The target was UPF0225 protein BPP1723 from Bordetella parapertussis.

Target sequence: MKKPPSSPAACPCGKPRAYPDCCGRWHAGALFLQAPDAESLMRSRYSAFVLDQLDYLLQTWHPDTRPSELEPNAADVKWLGLQIKASQQQDDTHATVEFVARLRQAGRATRLHELSRFVKEEQRWYYVDGDIR

Starting nanobody, numbered sequentially along the chain: QVQLQESGGGLVQPGGSLRLSCAASGFSISKSVMYWVRQAPEKGLEWVSTIYGRKDKIYYKDSVKGRFTVSRDNAKNTLYLQMNSLKPEDAAQYYCATRDQGRGWLLYRGQGTQVTVSS

Here is the predicted structure of the unmutated complex.
Amino acid sequence: MKKPPSSPAACPCGKPRAYPDCCGRWHAGALFLQAPDAESLMRSRYSAFVLDQLDYLLQTWHPDTRPSELEPNAADVKWLGLQIKASQQQDDTHATVEFVARLRQAGRATRLHELSRFVKEEQRWYYVDGDIR
Amino acid sequence: QVQLQESGGGLVQPGGSLRLSCAASGFSISKSVMYWVRQAPEKGLEWVSTIYGRKDKIYYKDSVKGRFTVSRDNAKNTLYLQMNSLKPEDAAQYYCATRDQGRGWLLYRGQGTQVTVSS
């Protein structure tokens, strides 16, 4: 898999903005790992799954729930999109985001529906886990 | 090959107790995040509880907290859900689940076991 395009292609997360001006801001550079809220973090993690940015995924996963490793996408995986259904911040350090993401592999579609929990620790938002829907 | 098989469901009266089992193969539950989820007729899947692998940190949906207890037997590679003080709203098909190692987005679950609470 080649690096993400440097041209002004739309961000994988579905916002009508070029990737470098959208999720790319949190994936590298001055604002690395600094997604400002849970929804932005969720969108950036979806984009990272699309683009095989595995270190970003691991570093934004809460240490208590973080997998020991992640695999890149198999060659026939095609991510089909992300829909944010709801976003709530319960207090200064706790938030949830409900989303649906879709992908296709080997002709089979998969729908991922989750109410994800996020916590803010040491000035950064982390993905913890979620309610599977 | 990840496989999960739930058992222990049945019919109980309100206030009764039931213990569900989830036999796992193809991976070690001691190193995995495990979930209990349930589905009632005409409803989507509902999260019940999560147990984090090595730390035994356990979270419960508020409506079952204090009534349900998750435990595991690592030697048998089996997860349990002890359900006490059962209510009609607890009636559902119950599933255990885990996420794939490597593909953090992929979920495995078993066929489920039915819990019915009659009154």

All structures and outcomes described here were predicted by computer, and none was measured in a laboratory.

The first step put lysine in place of the binder's Gly102 and aspartate in place of Leu106, both in CDR3, and gave a predicted gain. The glycine had formed a backbone-to-backbone hydrogen bond with target Glu71. Lysine kept that bond and added packing and a salt bridge with the same glutamate. Position 106 had no lasting contact before or after, so the new charge pair was a plausible cause, though it was not isolated. Both swaps entered the working design.

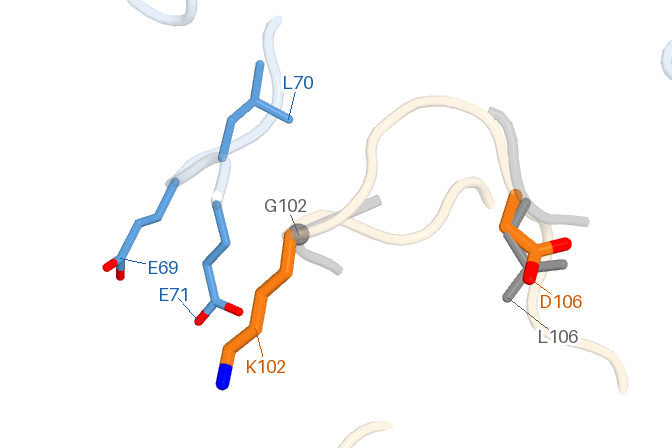
Lysine in place of Gly102 and aspartate in place of Leu106, with old side chains in gray, new ones in orange and target Glu69, Leu70 and Glu71 in blue. Each close-up shows one of several predicted models, with close polar atoms joined by dashes; a bond that most other predictions lack is treated as absent in the text.

Proline in place of Gly104 and tyrosine in place of Trp105, also in CDR3, left computed binding about level. Proline rested against target Phe49, Trp61 and Leu70, which glycine had only grazed. Tyrosine retained the tryptophan's contacts with target Phe49, Trp79 and Leu103 but not Leu112. Binder Arg99 lost its packing with target Trp61 and its hydrogen bond to Tyr127, perhaps offsetting the new contacts. Neither swap was kept.

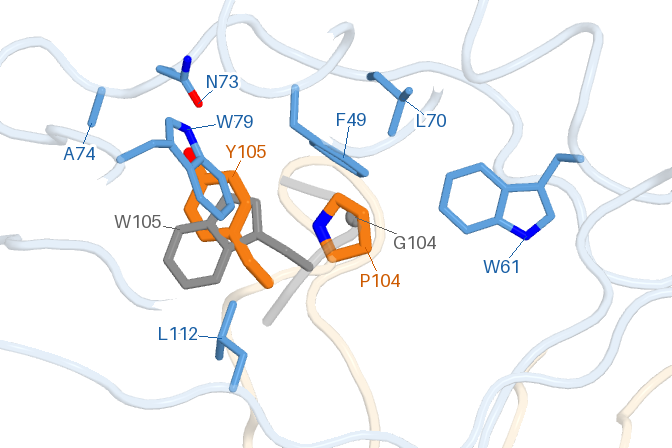
Proline in place of Gly104 and tyrosine in place of Trp105, with target Phe49, Trp61, Leu70 and Trp79.

With arginine in place of Tyr52 in CDR2 and phenylalanine in place of Leu107 in CDR3, the design ranked far higher. Arginine lay against target Thr65 and Val128 as tyrosine had, and formed a salt bridge with Asp129, despite the nearby positive charge of target Arg117. Phenylalanine met target Ile132 as leucine had, possibly covering it better with its broad ring. The share due to each swap was unclear, and both were carried forward.

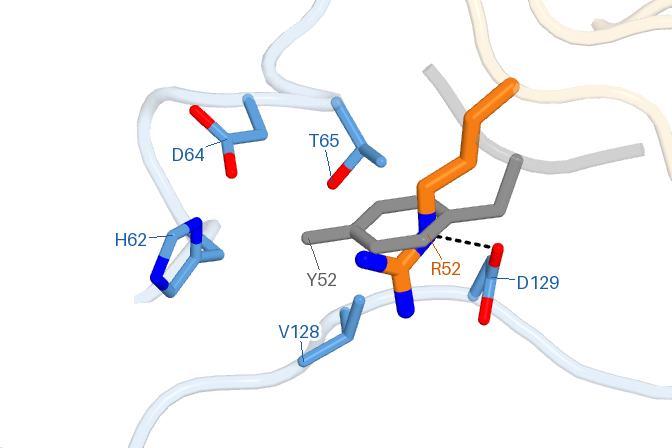
Arginine in place of Tyr52, with target Thr65, Val128 and Asp129.

Leucine in place of Val33 in CDR1, together with tyrosine in place of Arg99 in CDR3, produced a large predicted loss. Valine had touched target Thr65. Arginine had lain against target Trp61 and Tyr127, hydrogen bonded to that tyrosine and paired with Glu114. The new binder could not be placed reliably on the target, so the loss of this network was only a suspected cause. The working design stayed as it was.

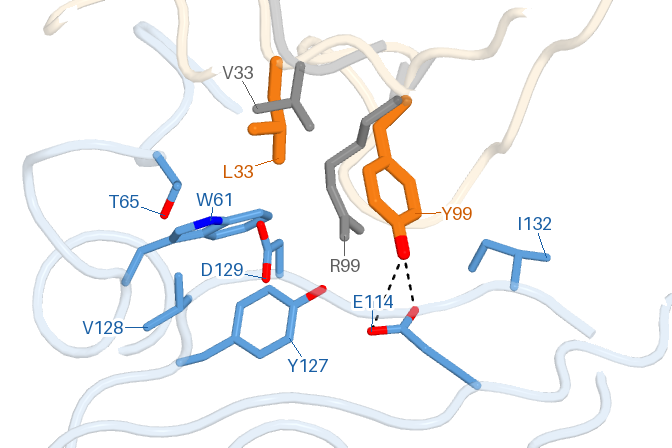
Leucine in place of Val33 and tyrosine in place of Arg99, with target Trp61, Thr65, Glu114 and Tyr127.

The calculation was indifferent to glycine in place of Lys55 in CDR2. Lysine had made packing contacts and a salt bridge with target Asp64, whereas glycine held no persistent contact. This charge pair on a target loop appeared dispensable, as salt bridges often are when water competes for them. Lysine was retained.

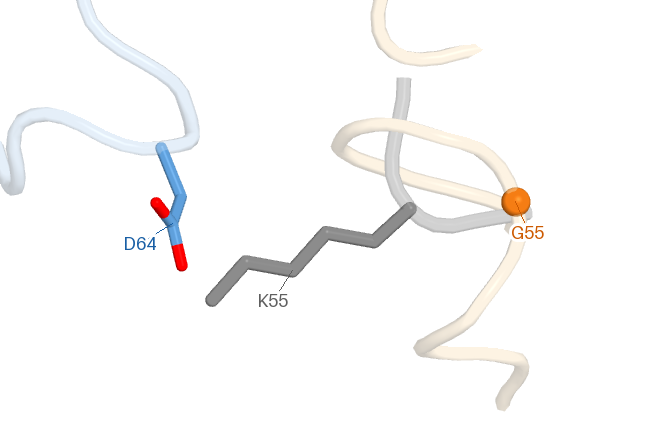
Glycine in place of Lys55, with target Asp64.

The next step, phenylalanine in place of Ala97 and methionine in place of Phe107, ranked about the same. Both CDR3 positions faced target Ile132. The new ring pressed against it where alanine had scarcely reached, and methionine preserved the contact from position 107. This suggested that the isoleucine could accept more than one hydrophobic arrangement. The pair was set aside.

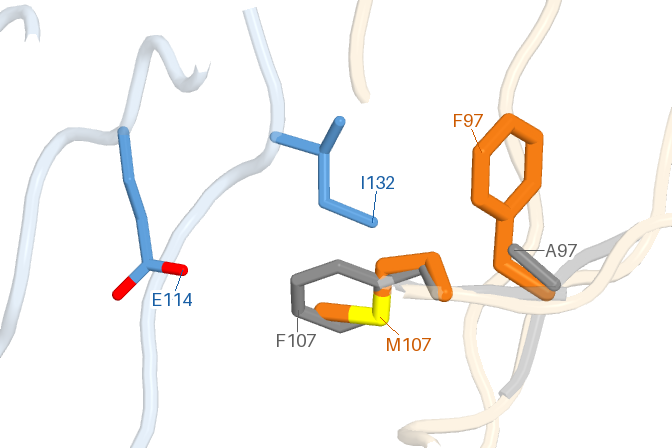
Phenylalanine in place of Ala97 and methionine in place of Phe107, with target Glu114 and Ile132.

Predicted affinity held steady with threonine in place of the binder's Lys102 and tyrosine in place of Trp105. Threonine kept the backbone hydrogen bond and packing with target Glu71 but could not form the salt bridge. Binder Arg103 took over that pairing, which may have compensated. Tyrosine again touched target Phe49, Trp79 and Leu103 without Leu112. Neither swap was adopted.

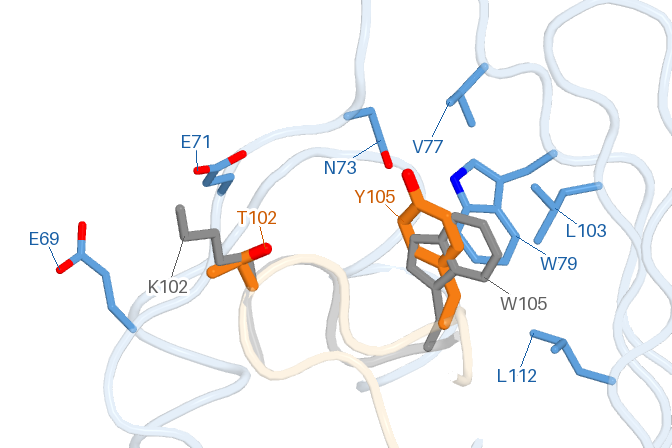
Threonine in place of Lys102 and tyrosine in place of Trp105, with target Glu71, Trp79 and Leu103.

Tryptophan in place of Thr50 in CDR2 was disfavored by the calculation. Threonine had brushed target Arg117, Asp129 and Gly130, yet the much larger indole only skimmed Asp129. Although some framework contacts appeared, binder Val33 and Arg52 lost their packing with target Thr65, and binder Tyr35 left target Ile132. The added bulk probably disturbed its neighbors, and threonine stayed.

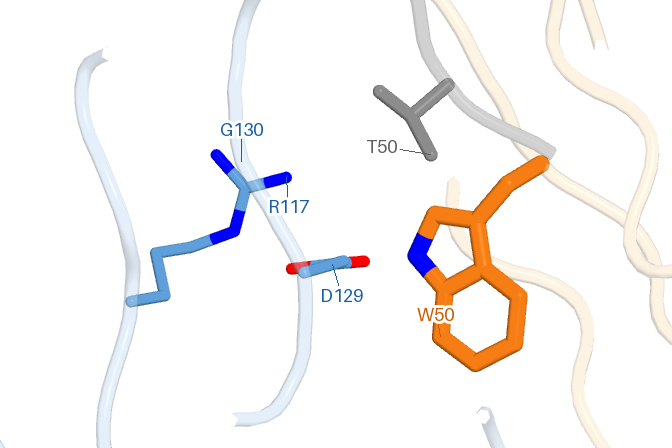
Tryptophan in place of Thr50, with target Arg117, Asp129 and Gly130.

Computed binding went down sharply with leucine in place of the binder's Trp105. Leucine still reached target Phe49, Trp79 and Leu112, but no longer Leu103, and binder Arg99 came away from target Trp61 and Tyr127. A smaller, branched side chain seemed a poor substitute for a flat ring in this aromatic and aliphatic patch. The swap was dropped.

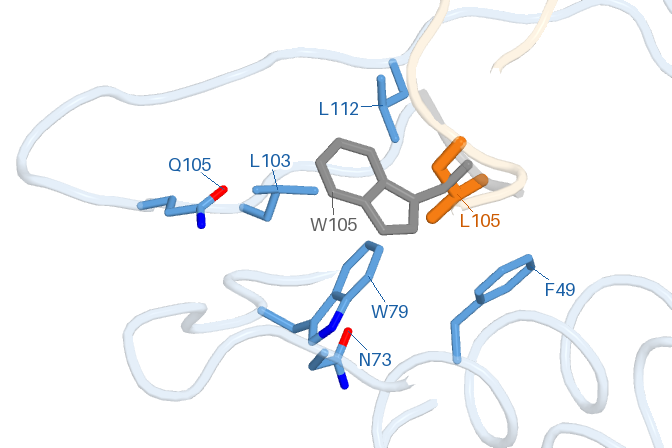
Leucine in place of Trp105, with target Phe49, Trp79, Leu103 and Leu112.

Isoleucine in place of the binder's Val33 and methionine in place of Arg52 brought no appreciable predicted change. Isoleucine kept the contact with target Thr65, while methionine gave up the salt bridge to Asp129 and only grazed Asp64 and Thr65. Binder Tyr35 and Arg99 engaged target Asp129 instead, possibly making up the difference. The working design was unchanged.

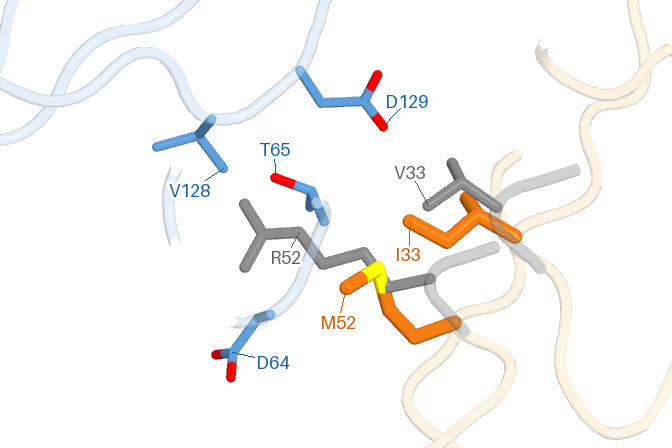
Isoleucine in place of Val33 and methionine in place of Arg52, with target Asp64, Thr65, Val128 and Asp129.

A step combining tyrosine in place of the binder's Arg52 with tyrosine in place of Trp105 ranked level with the working design. Tyr52 lay only against target Thr65, and binder Tyr35 again hydrogen bonded to target Asp129. Tyr105 here kept all the tryptophan's partners. The salt bridge from position 52 thus looked replaceable, at least alongside another swap. Neither change was carried forward.

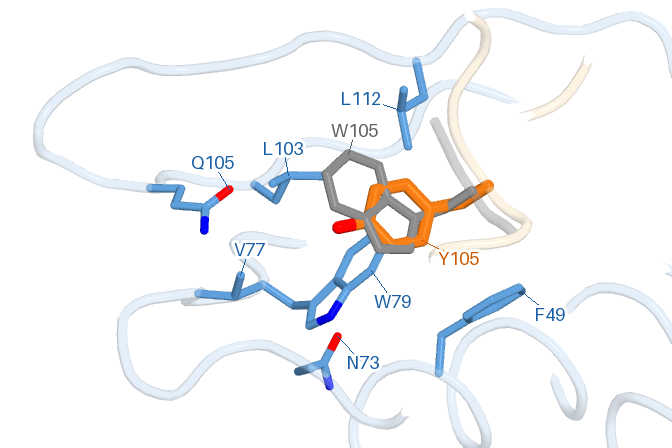
Tyrosine in place of Trp105, with target Phe49, Trp79, Leu103 and Leu112.

Leucine in place of Arg103 in CDR3 was neutral in the calculation. A hydrogen bond to target Gln105 gave way to glancing contacts with target Phe49 and Leu70. Neither arrangement appeared to offer an advantage, and arginine remained.

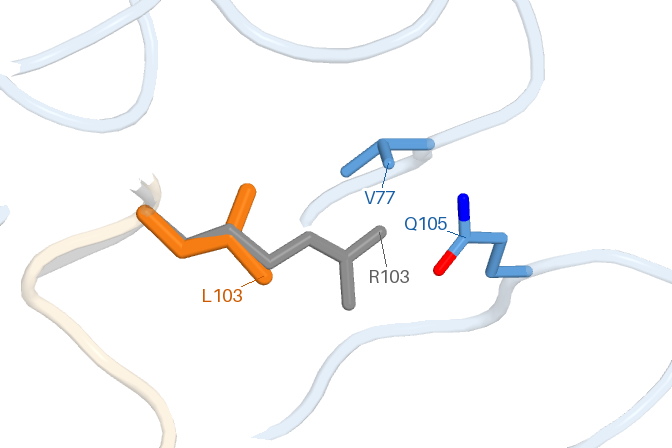
Leucine in place of Arg103, with target Val77 and Gln105.

Valine in place of the binder's Arg99 was expected to reduce affinity severely. No dependable binding arrangement emerged, so new contacts could not be read. A short, uncharged side chain cannot reproduce the salt bridge to target Glu114 or the hydrogen bond to Tyr127, and offers less surface to Trp61. Because this swap came alone, it pointed to the arginine as an anchor, probably through its combination of reach and charge. Arginine was kept.

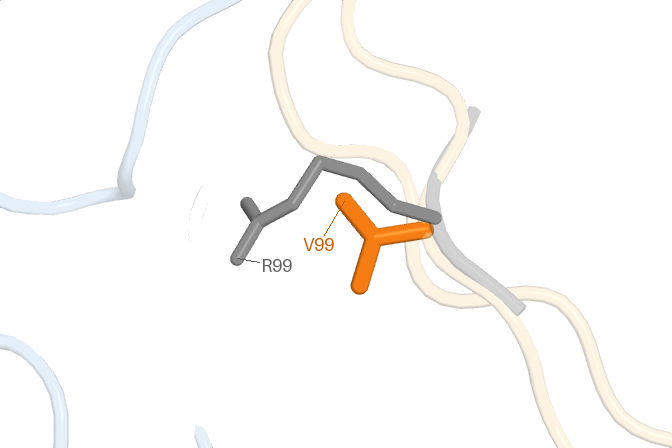
Valine in place of Arg99, with the old binder laid onto the new pose.

With threonine in place of Ile58 in CDR2 and tyrosine in place of Trp105 in CDR3, the design ranked lower. Neither residue at position 58 held a stable contact with the target, and tyrosine met target Phe49, Trp79 and Leu103 but not Leu112. Elsewhere, binder Val33 left target Thr65, and binder Gln101 lost a hydrogen bond to the backbone of target Ser68, while other contacts formed. These shifts did not clearly explain the result, and the pair was discarded.

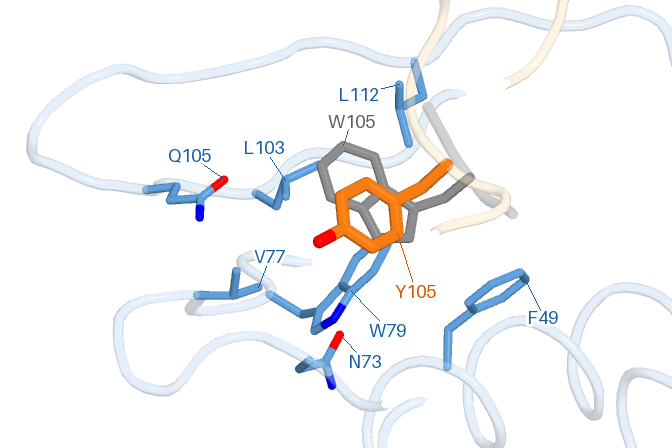
Tyrosine in place of Trp105, with target Phe49, Val77, Trp79 and Leu103.

Tyrosine in place of the binder's Trp105, on its own, was favored by the calculation. The phenol ring sat against target Phe49, Trp79 and Leu103 and relinquished Leu112. Binder Thr50 gained a hydrogen bond to the backbone of target Gly130, while binder Arg99 lost its packing with target Tyr127. A smaller aromatic ring may have let the binder settle differently, although similar contacts had appeared in paired swaps without a predicted gain. Tyr105 joined the working design.

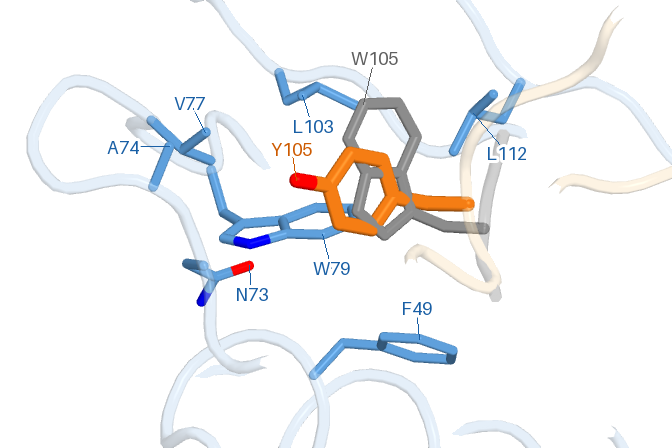
Tyrosine in place of Trp105, with target Phe49, Ala74, Trp79, Leu103 and Leu112.

Aspartate in place of Thr50 and leucine in place of Arg52, both in CDR2, made little difference to computed binding. Aspartate traded hydrogen bonds with target Gly130 and Asp131 for a salt bridge to Arg117, but lay near the like charge of Asp129. Leucine kept only the contact with target Thr65, and binder Tyr35 hydrogen bonded to target Asp129. These changes seemed to cancel, and neither swap was kept.

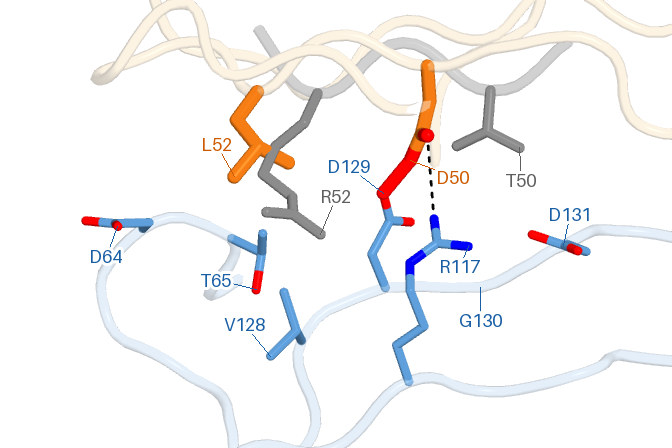
Aspartate in place of Thr50 and leucine in place of Arg52, with target Thr65, Arg117, Asp129, Gly130 and Asp131.

The best design overall carried Arg52, Lys102, Tyr105, Asp106 and Phe107. It ranked far higher than the starting nanobody, and its interface was predicted with confidence.

Final sequence: QVQLQESGGGLVQPGGSLRLSCAASGFSISKSVMYWVRQAPEKGLEWVSTIRGRKDKIYYKDSVKGRFTVSRDNAKNTLYLQMNSLKPEDAAQYYCATRDQKRGYDFYRGQGTQVTVSS

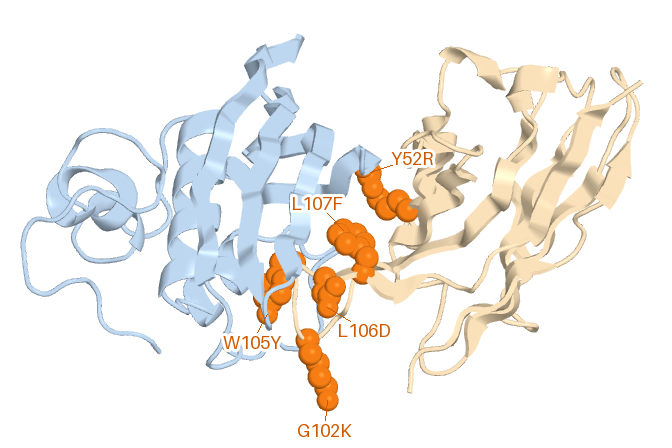
The whole final complex, with the target in pale blue, the binder in pale orange and side chains that differ from the start as orange spheres.

Against this target, the predictions chiefly favored a CDR3 with arginine at position 99 and an aromatic ring at 105. The arginine linked target Glu114, Trp61 and Tyr127. The ring met target Phe49, Trp79 and Leu103, and in single swaps tyrosine ranked above tryptophan and leucine far below it. Supporting these were a hydrophobic side chain at binder position 107, which joined Tyr35, Val37 and Trp47 around target Ile132, and a backbone hydrogen bond from position 102 to target Glu71, with a positive side chain nearby. Binder Arg52 and Phe107 together gave a large predicted gain, although position 52 accepted other residues in paired swaps where Tyr35 engaged target Asp129. Binder positions 55 and 103 tolerated the swaps tried. The predictions argued against removing Arg99, giving up the ring at 105 or placing a side chain as bulky as tryptophan at 50, and, less directly, against threonine at 58.